Engineer: The target is the multiple antibiotic resistance protein MarR from Planctomycetes bacterium Poly30: MALKYDFQSSPSFWIGLTNHLLERAMNRKLAPTGITLRQVQVLATLSLFGERSQVDLSEDLRVEPSTVVRVLDRMERDGWVERHPAPDDRRKKLIRTTDKVKPTWNKIINLGEEVRDLATAGFSEEELETLKSLLGRIQENLDAVEQDDA

The starting design is a 70-residue minibinder: MRLRFSSAFRAVAERFRRQARRLIAKGLPGEIFWVIVEFVRFVRRENPDFPDSDDSDVDYFDLVQEFFRE

Folding the sequences together gives this model.
Amino acid sequence: MALKYDFQSSPSFWIGLTNHLLERAMNRKLAPTGITLRQVQVLATLSLFGERSQVDLSEDLRVEPSTVVRVLDRMERDGWVERHPAPDDRRKKLIRTTDKVKPTWNKIINLGEEVRDLATAGFSEEELETLKSLLGRIQENLDAVEQDDA
Amino acid sequence: MRLRFSSAFRAVAERFRRQARRLIAKGLPGEIFWVIVEFVRFVRRENPDFPDSDDSDVDYFDLVQEFFRE
């Protein structure tokens, strides 16, 4: 048997591909609602933090400031968010959700649950717990590397 | 309809809050939404009378803010 070099044996390859496919599936499910997964991520962040500045959102989501501006401009045009001056610094704009979000949010969550259920269809509870445990161990190892680099 | 949650339920909700805060500290887009999906699934499981349709009377946006705001 000739030596084989299996580039697909790496866990990193499989983790990256799986995340990509998850995001594609979510965007496909979201398409009829007129919102993208990137925009859902903004809404989820605002749901958790309340009002945020554009700088805060750029940092929270780890995206370029120019990308955040374009995403927010589209969301504002489509009526998902609005900008207003901060009470303690009028040069600072805060982003908040509009009333359009609340009736749509349940649908978005339901689509997320559908994708989650489709992705793990046929898994036992033990398989799900093993998957979570193994991914958790990877995350712990990666966290330790970051601490050593400091 | 006012939702009522036991102290045991609130303890589990605190674990979801902690997970969400860890994701925020790491700057991981998209993963916050998945924590919210899992939290809502937990709420529905502990409250089987909740409707799970798209037109549900439960306002999950406000519910998430109530439990994750702090």
């Amino acid at each position: 048997m000739a030596l084989k070099y299996d580039f697909q044996s790496s866990p990193s390859f499989w983790i990256g591909l799986t995340n990509h496919l998850l995001e594609r599936a979510m965007n496909r499910k979201l398409a009829p609602t007129g919102i993208t997964l990137r925009q859902v991520q903004v809404l989820a962040t605002l749901s958790l933090f309340g009002e945020r500045s554009q700088v805060d959102l750029s940092e929270d989501l780890r995206v370029e400031p120019s990308t955040v501006v374009r995403v927010l401009d589209r969301m504002e045009r489509d009526g998902w968010v609005e900008r207003h001056p901060a009470p303690d610094d009028r040069r600072k704009k805060l982003i908040r959700t509009t009333d359009k979000v609340k009736p749509t949010w349940n649908k978005i969550i339901n689509l997320g649950e559908e994708v989650r259920d489709l992705a793990t269809a046929g898994f036992s509870e033990e398989e799900l717990e093993t998957l979570k445990s193994l991914l958790g161990r990877i995350q712990e190892n990666l966290d330790a590397v970051e601490q050593d680099d400091a | 309809m006012r939702l009522r949650f036991s102290s045991a339920f609130r303890a589990v909700a605190e674990r979801f809050r902690r997970q969400a805060r860890r994701l925020i500290a790491k700057g991981l887009p998209g993963e916050i939404f998945w924590v919210i999906v899992e939290f809502v699934r937990f709420v529905r499981r502990e409250n089987p009378d909740f409707p799970d349709s798209d037109d549900s009377d439960v306002d999950y946006f406000d519910l998430v803010q109530e439990f994750f705001r702090e």

Where does it sit?

Analyst: On a mostly helical site. Binder helix 2 lays I32, F33, W34, I36 and V37 against a largely nonpolar surface that includes target M26, A44, I109 and G112, with salt bridges to target E113, R116 and D117 alongside. Binder helix 3 meets target S47, L48 and W105, and the preceding loop runs past target K102 and N110. All structures and binding effects here are model predictions, so experiments might show something different.

Engineer: With that design as the template, the best so far, what does V37Y do?

Analyst: The variant is predicted to bind worse. Binder V37, in helix 2, rests against target G112 and E113, whereas the tyrosine variant cannot be placed reliably. Glycine lets a neighboring helix approach closely, so there may be too little room for a ring.

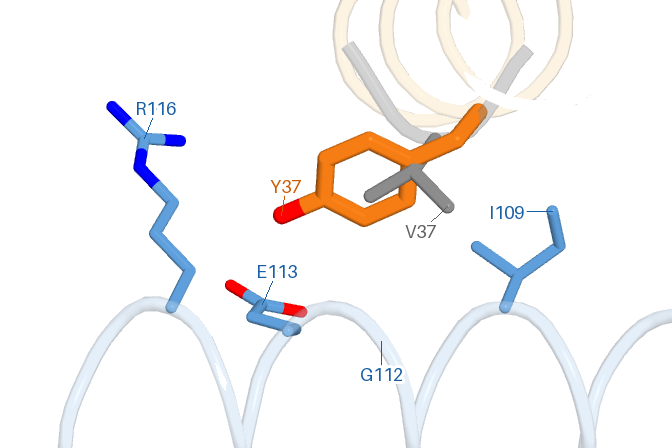
Binder V37Y near target I109, G112, E113 and R116, with the old side chain gray, the new one orange and target residues blue. The close-ups each come from a single predicted structure, whose polar contacts are dashed; the description keeps to bonds found in a majority of the models.

Engineer: What about A25I?

Analyst: Predicted binding is about the same. Neither side chain at this helix 1 position keeps a lasting contact with MarR, so the added bulk apparently has nothing to grip.

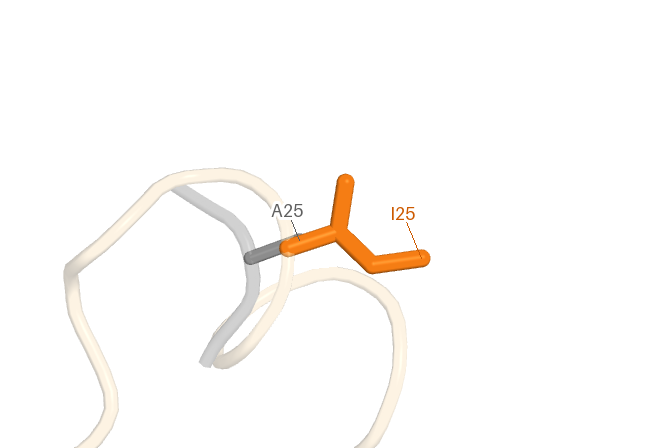
Binder A25I, with no target residue near enough to draw.

Engineer: And D52S?

Analyst: It is predicted to leave the complex about as stable. This binder loop residue hydrogen bonds to target N110 through its backbone, which serine does too.

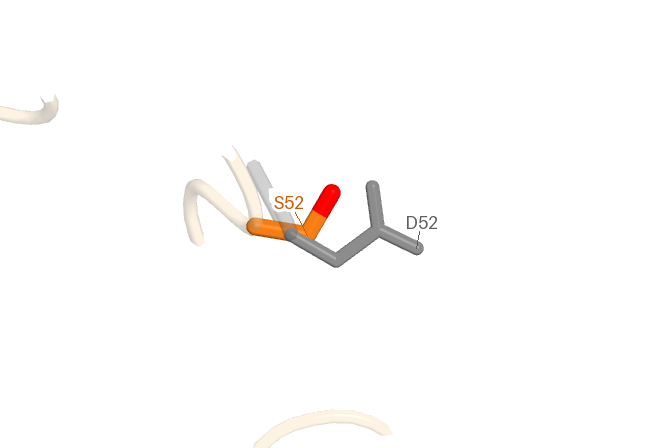
Binder D52S, with no target residue within drawing range.

Engineer: How does D59S fare?

Analyst: It is predicted to stabilize the complex and becomes the template. Binder D59, in the loop before helix 3, lies against target K102, while serine only grazes K102 and N106. The contacts don't explain the gain.

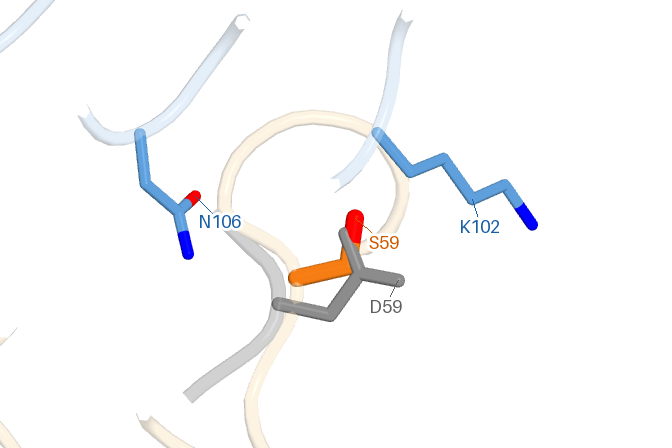
Binder D59S beside target K102 and N106.

Engineer: What happens with P29A?

Analyst: This variant is predicted to bind far better, and it is the new template. Binder P29, near the start of helix 2, leans on target D60. Alanine packs against both target D60 and L61 and forms a backbone-to-backbone hydrogen bond with D60. The backbones of binder L28 and G30 also gain hydrogen bonds, to target D60 and Q41 respectively. Farther off, binder R41 settles against target E113, and binder I24 leaves target L48.

Proline has no amide hydrogen and restricts the chain, so replacing it plausibly lets this whole stretch of backbone pair with the target.

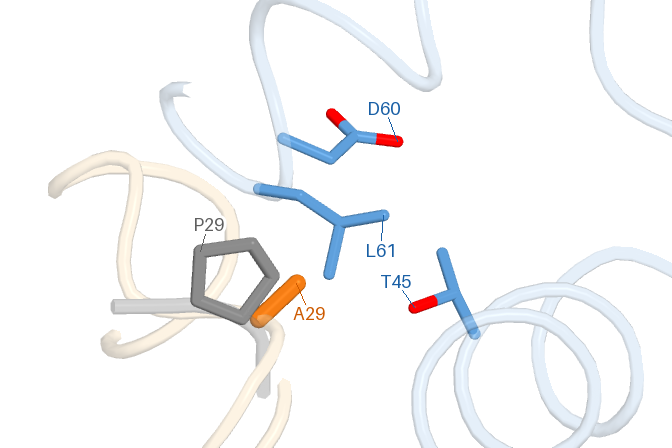
Binder P29A with target T45, D60 and L61.

Engineer: What does R41Q give?

Analyst: Little change in predicted binding. Binder R41, in helix 2, forms salt bridges with target E113 and D117 but sits near the positive R116. Glutamine gives up the bridges and hydrogen bonds to R116, so lost attraction and relieved repulsion may cancel. The bond from binder D52 to target N110 also disappears.

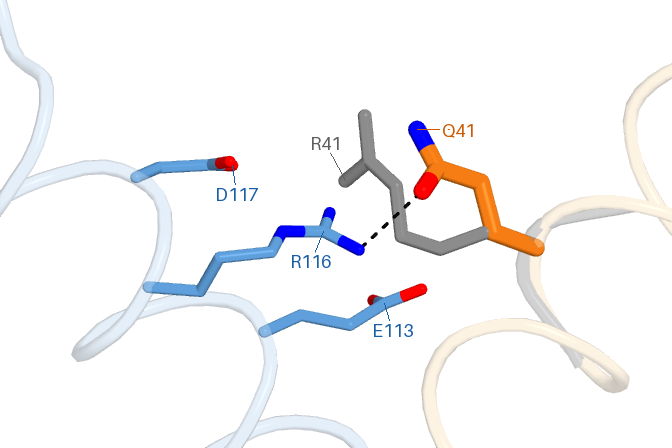
Binder R41Q among target E113, R116 and D117.

Engineer: And R69T, near the binder's C terminus?

Analyst: The complex is predicted to be about equally stable. Arginine only brushes target S47 through G50, and threonine brushes S47 and L48, so there seems little to lose.

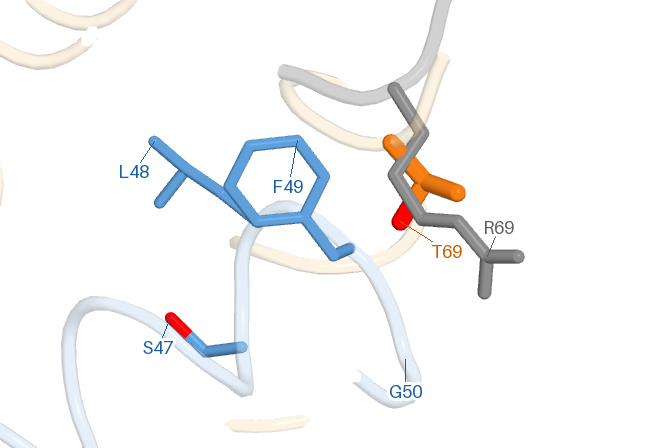
Binder R69T near target S47, L48, F49 and G50.

Engineer: What about F61M?

Analyst: It is predicted to bind about as well as the template. Binder F61, in helix 3, nestles among target S47, T97, V101, K102 and W105. Methionine keeps S47, K102 and W105 but loses T97 and V101. Binder Y60 gains a hydrogen bond to target N110 as binder D52 loses its own, and binder D62 leaves target K102. A flexible nonpolar side chain seems an adequate stand-in.

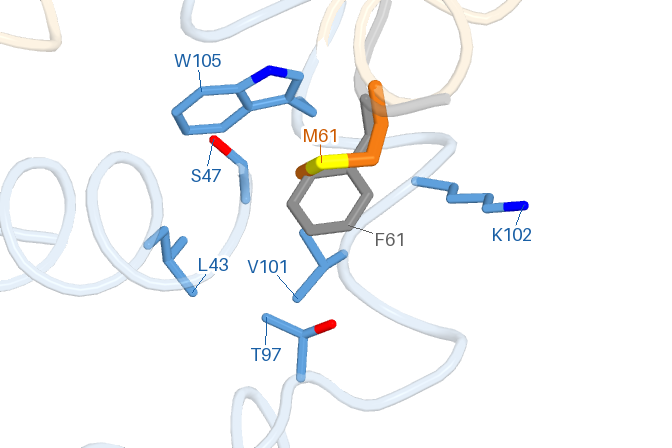
Binder F61M with target L43, S47, T97, V101, K102 and W105.

Engineer: Does D54A make a difference?

Analyst: No appreciable one is predicted. Binder D54, in the loop, touches target K107, and alanine makes no persistent contact. Despite the opposite charges, that pairing appears to contribute little.

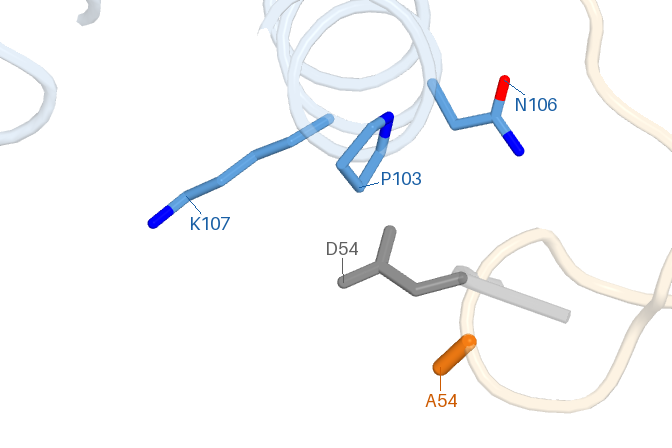
Binder D54A near target P103, N106 and K107.

Engineer: What comes of reversing a charge with K26D?

Analyst: Predicted stability stays level. Binder K26, in helix 1, has a salt bridge with target D143; aspartate instead makes a backbone hydrogen bond to target R62, and binder V37 slips off target I109. The bridge may be dispensable, or the new bond may offset it.

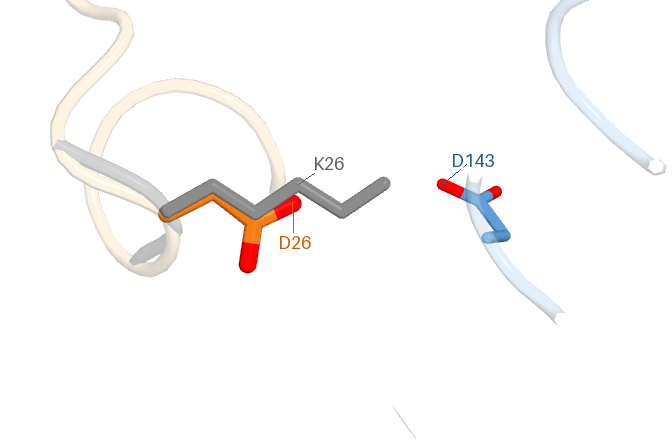
Binder K26D and target D143.

Engineer: And V64T?

Analyst: The variant is predicted to bind neither better nor worse. Binder V64, in helix 3, skims target S47 and L48; the similarly shaped threonine skims those and W105. Such light contact probably tolerates a hydroxyl. The bond from binder D52 to target N110 drops out here too.

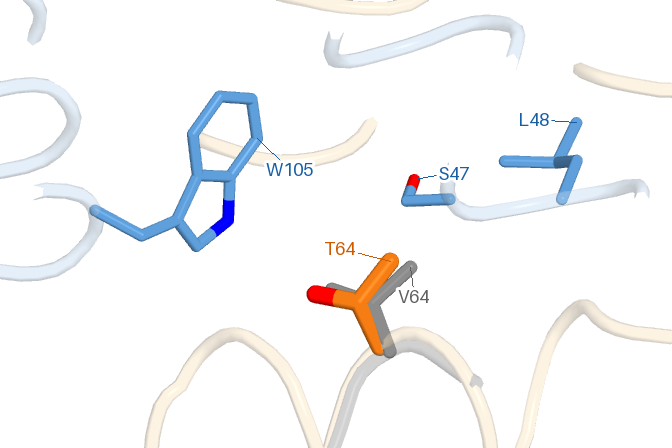
Binder V64T beside target S47, L48 and W105.

Engineer: How about L28S?

Analyst: Binding is expected to be much the same. Either residue at this helix 2 position bonds backbone to backbone with target D60, which suggests the side chain is secondary. Binder I24 also regains its contact with target L48.

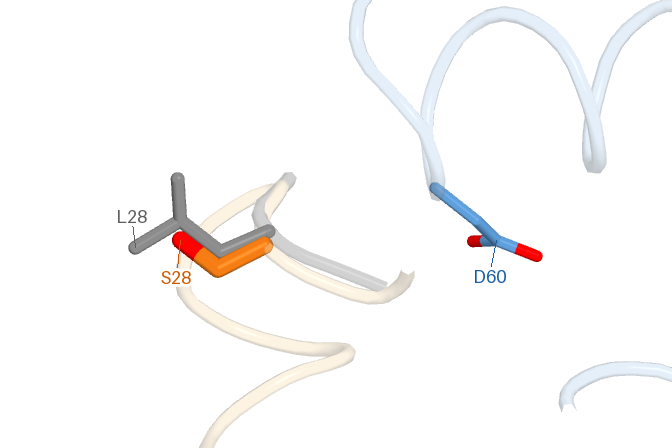
Binder L28S next to target D60.

Engineer: What does F61W do?

Analyst: It is predicted to stabilize the complex, so it joins D59S and P29A in the template. Tryptophan touches the same target residues as phenylalanine: S47, T97, V101, K102 and W105. Its broader ring may fill the space more completely than either phenylalanine or methionine, though the contacts alone don't show that.

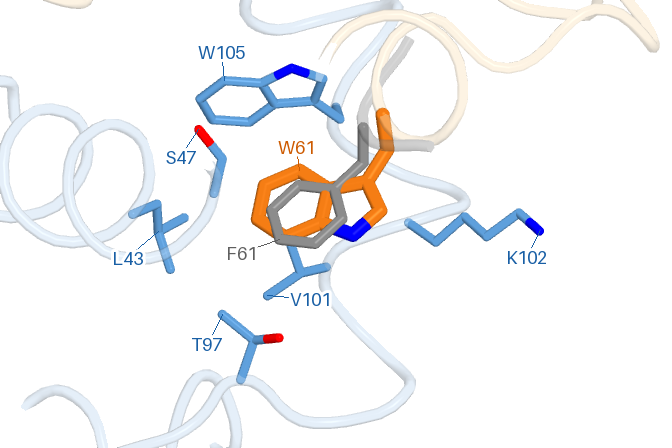
Binder F61W with target L43, S47, T97, V101, K102 and W105.

Engineer: And G30R?

Analyst: Predicted binding holds steady. Binder G30, in helix 2, has a backbone hydrogen bond to target Q41. Arginine instead lies along target Q41 and L61 and bonds to the L61 backbone, while binder I36 gains contact with target W105. However, the new charge approaches target R38, and binder L28 loses its bond to target D60. These effects may balance.

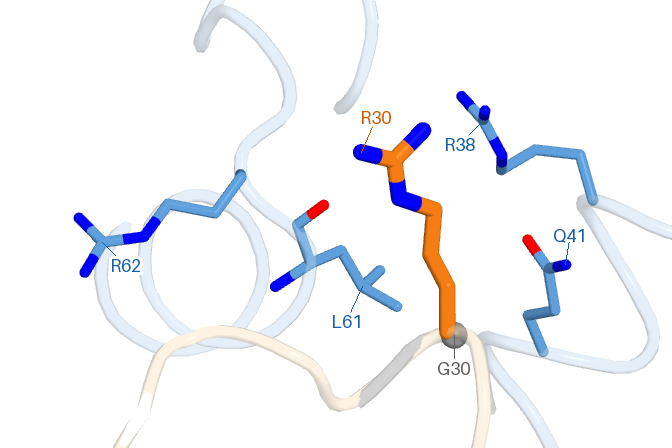
Binder G30R among target R38, Q41, L61 and R62.

Engineer: What does R41Q do now that the template has W61?

Analyst: Again it is predicted to have little effect on stability. The binder once more trades salt bridges with target E113 and D117 for a hydrogen bond to R116, and sheds the like-charge pairing.

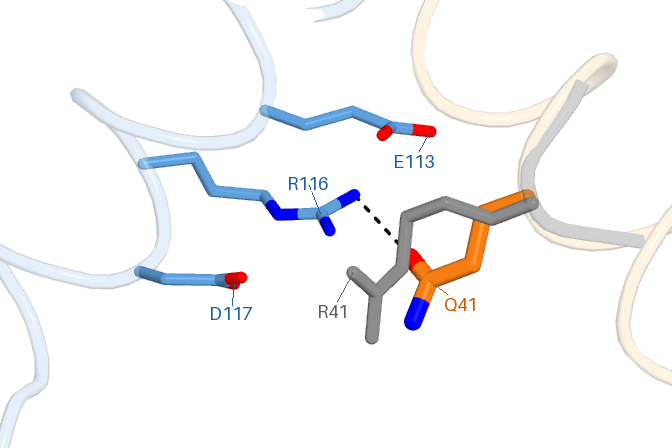
Binder R41Q with target E113, R116 and D117.

Engineer: And D52E?

Analyst: It is predicted to bind comparably. In this template binder D52 only grazes target N110, and the longer glutamate does no more.

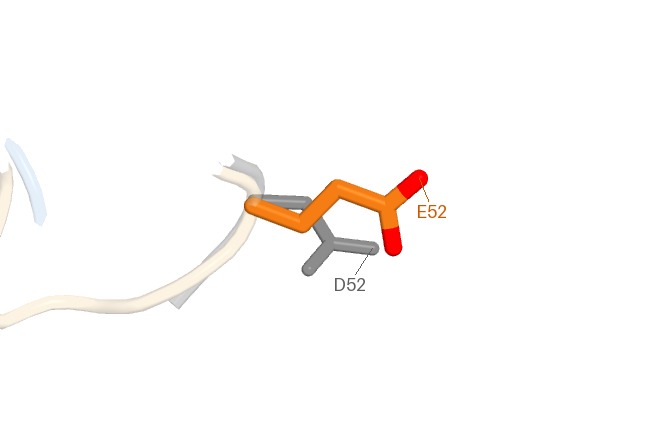
Binder D52E, with no target residue close enough to show.

Engineer: Which design comes out best overall?

Analyst: P29A/D59S/F61W, which has a confidently modelled interface and is predicted to bind far better than the start: MRLRFSSAFRAVAERFRRQARRLIAKGLAGEIFWVIVEFVRFVRRENPDFPDSDDSDVSYWDLVQEFFRE

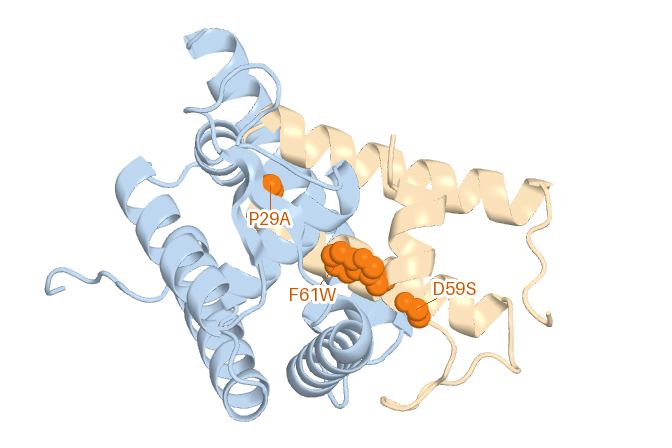
The final complex, with the target pale blue, the binder pale orange and the side chains that differ from the start as orange spheres.

Engineer: So what does this target want from a binder?

Analyst: The predictions favor a nonpolar helix 2 face, with binder I32, F33, W34, I36, V37 and V40 covering the surface around target M26, A44, I109 and G112. Of those, only V37 is varied, and it argues for a compact side chain and against tyrosine.

The largest predicted gain comes from alanine in place of proline at binder position 29, where the local backbone can bond to target D60 and Q41. Binder position 61 favors a large aromatic, tryptophan, against target V101 and W105, with binder Y60 on target I109 nearby. At binder position 59, serine is preferred to aspartate for unclear reasons.

Binder E38 and R44 pair with target R116 and E113, but their importance is untested, and the salt bridges from binder K26 and R41 can be exchanged with little predicted cost. Substitutions at the lightly engaged or detached binder positions 25, 52, 54, 64 and 69 make little difference. What the predictions advise avoiding is proline at 29 and a bulky ring at 37.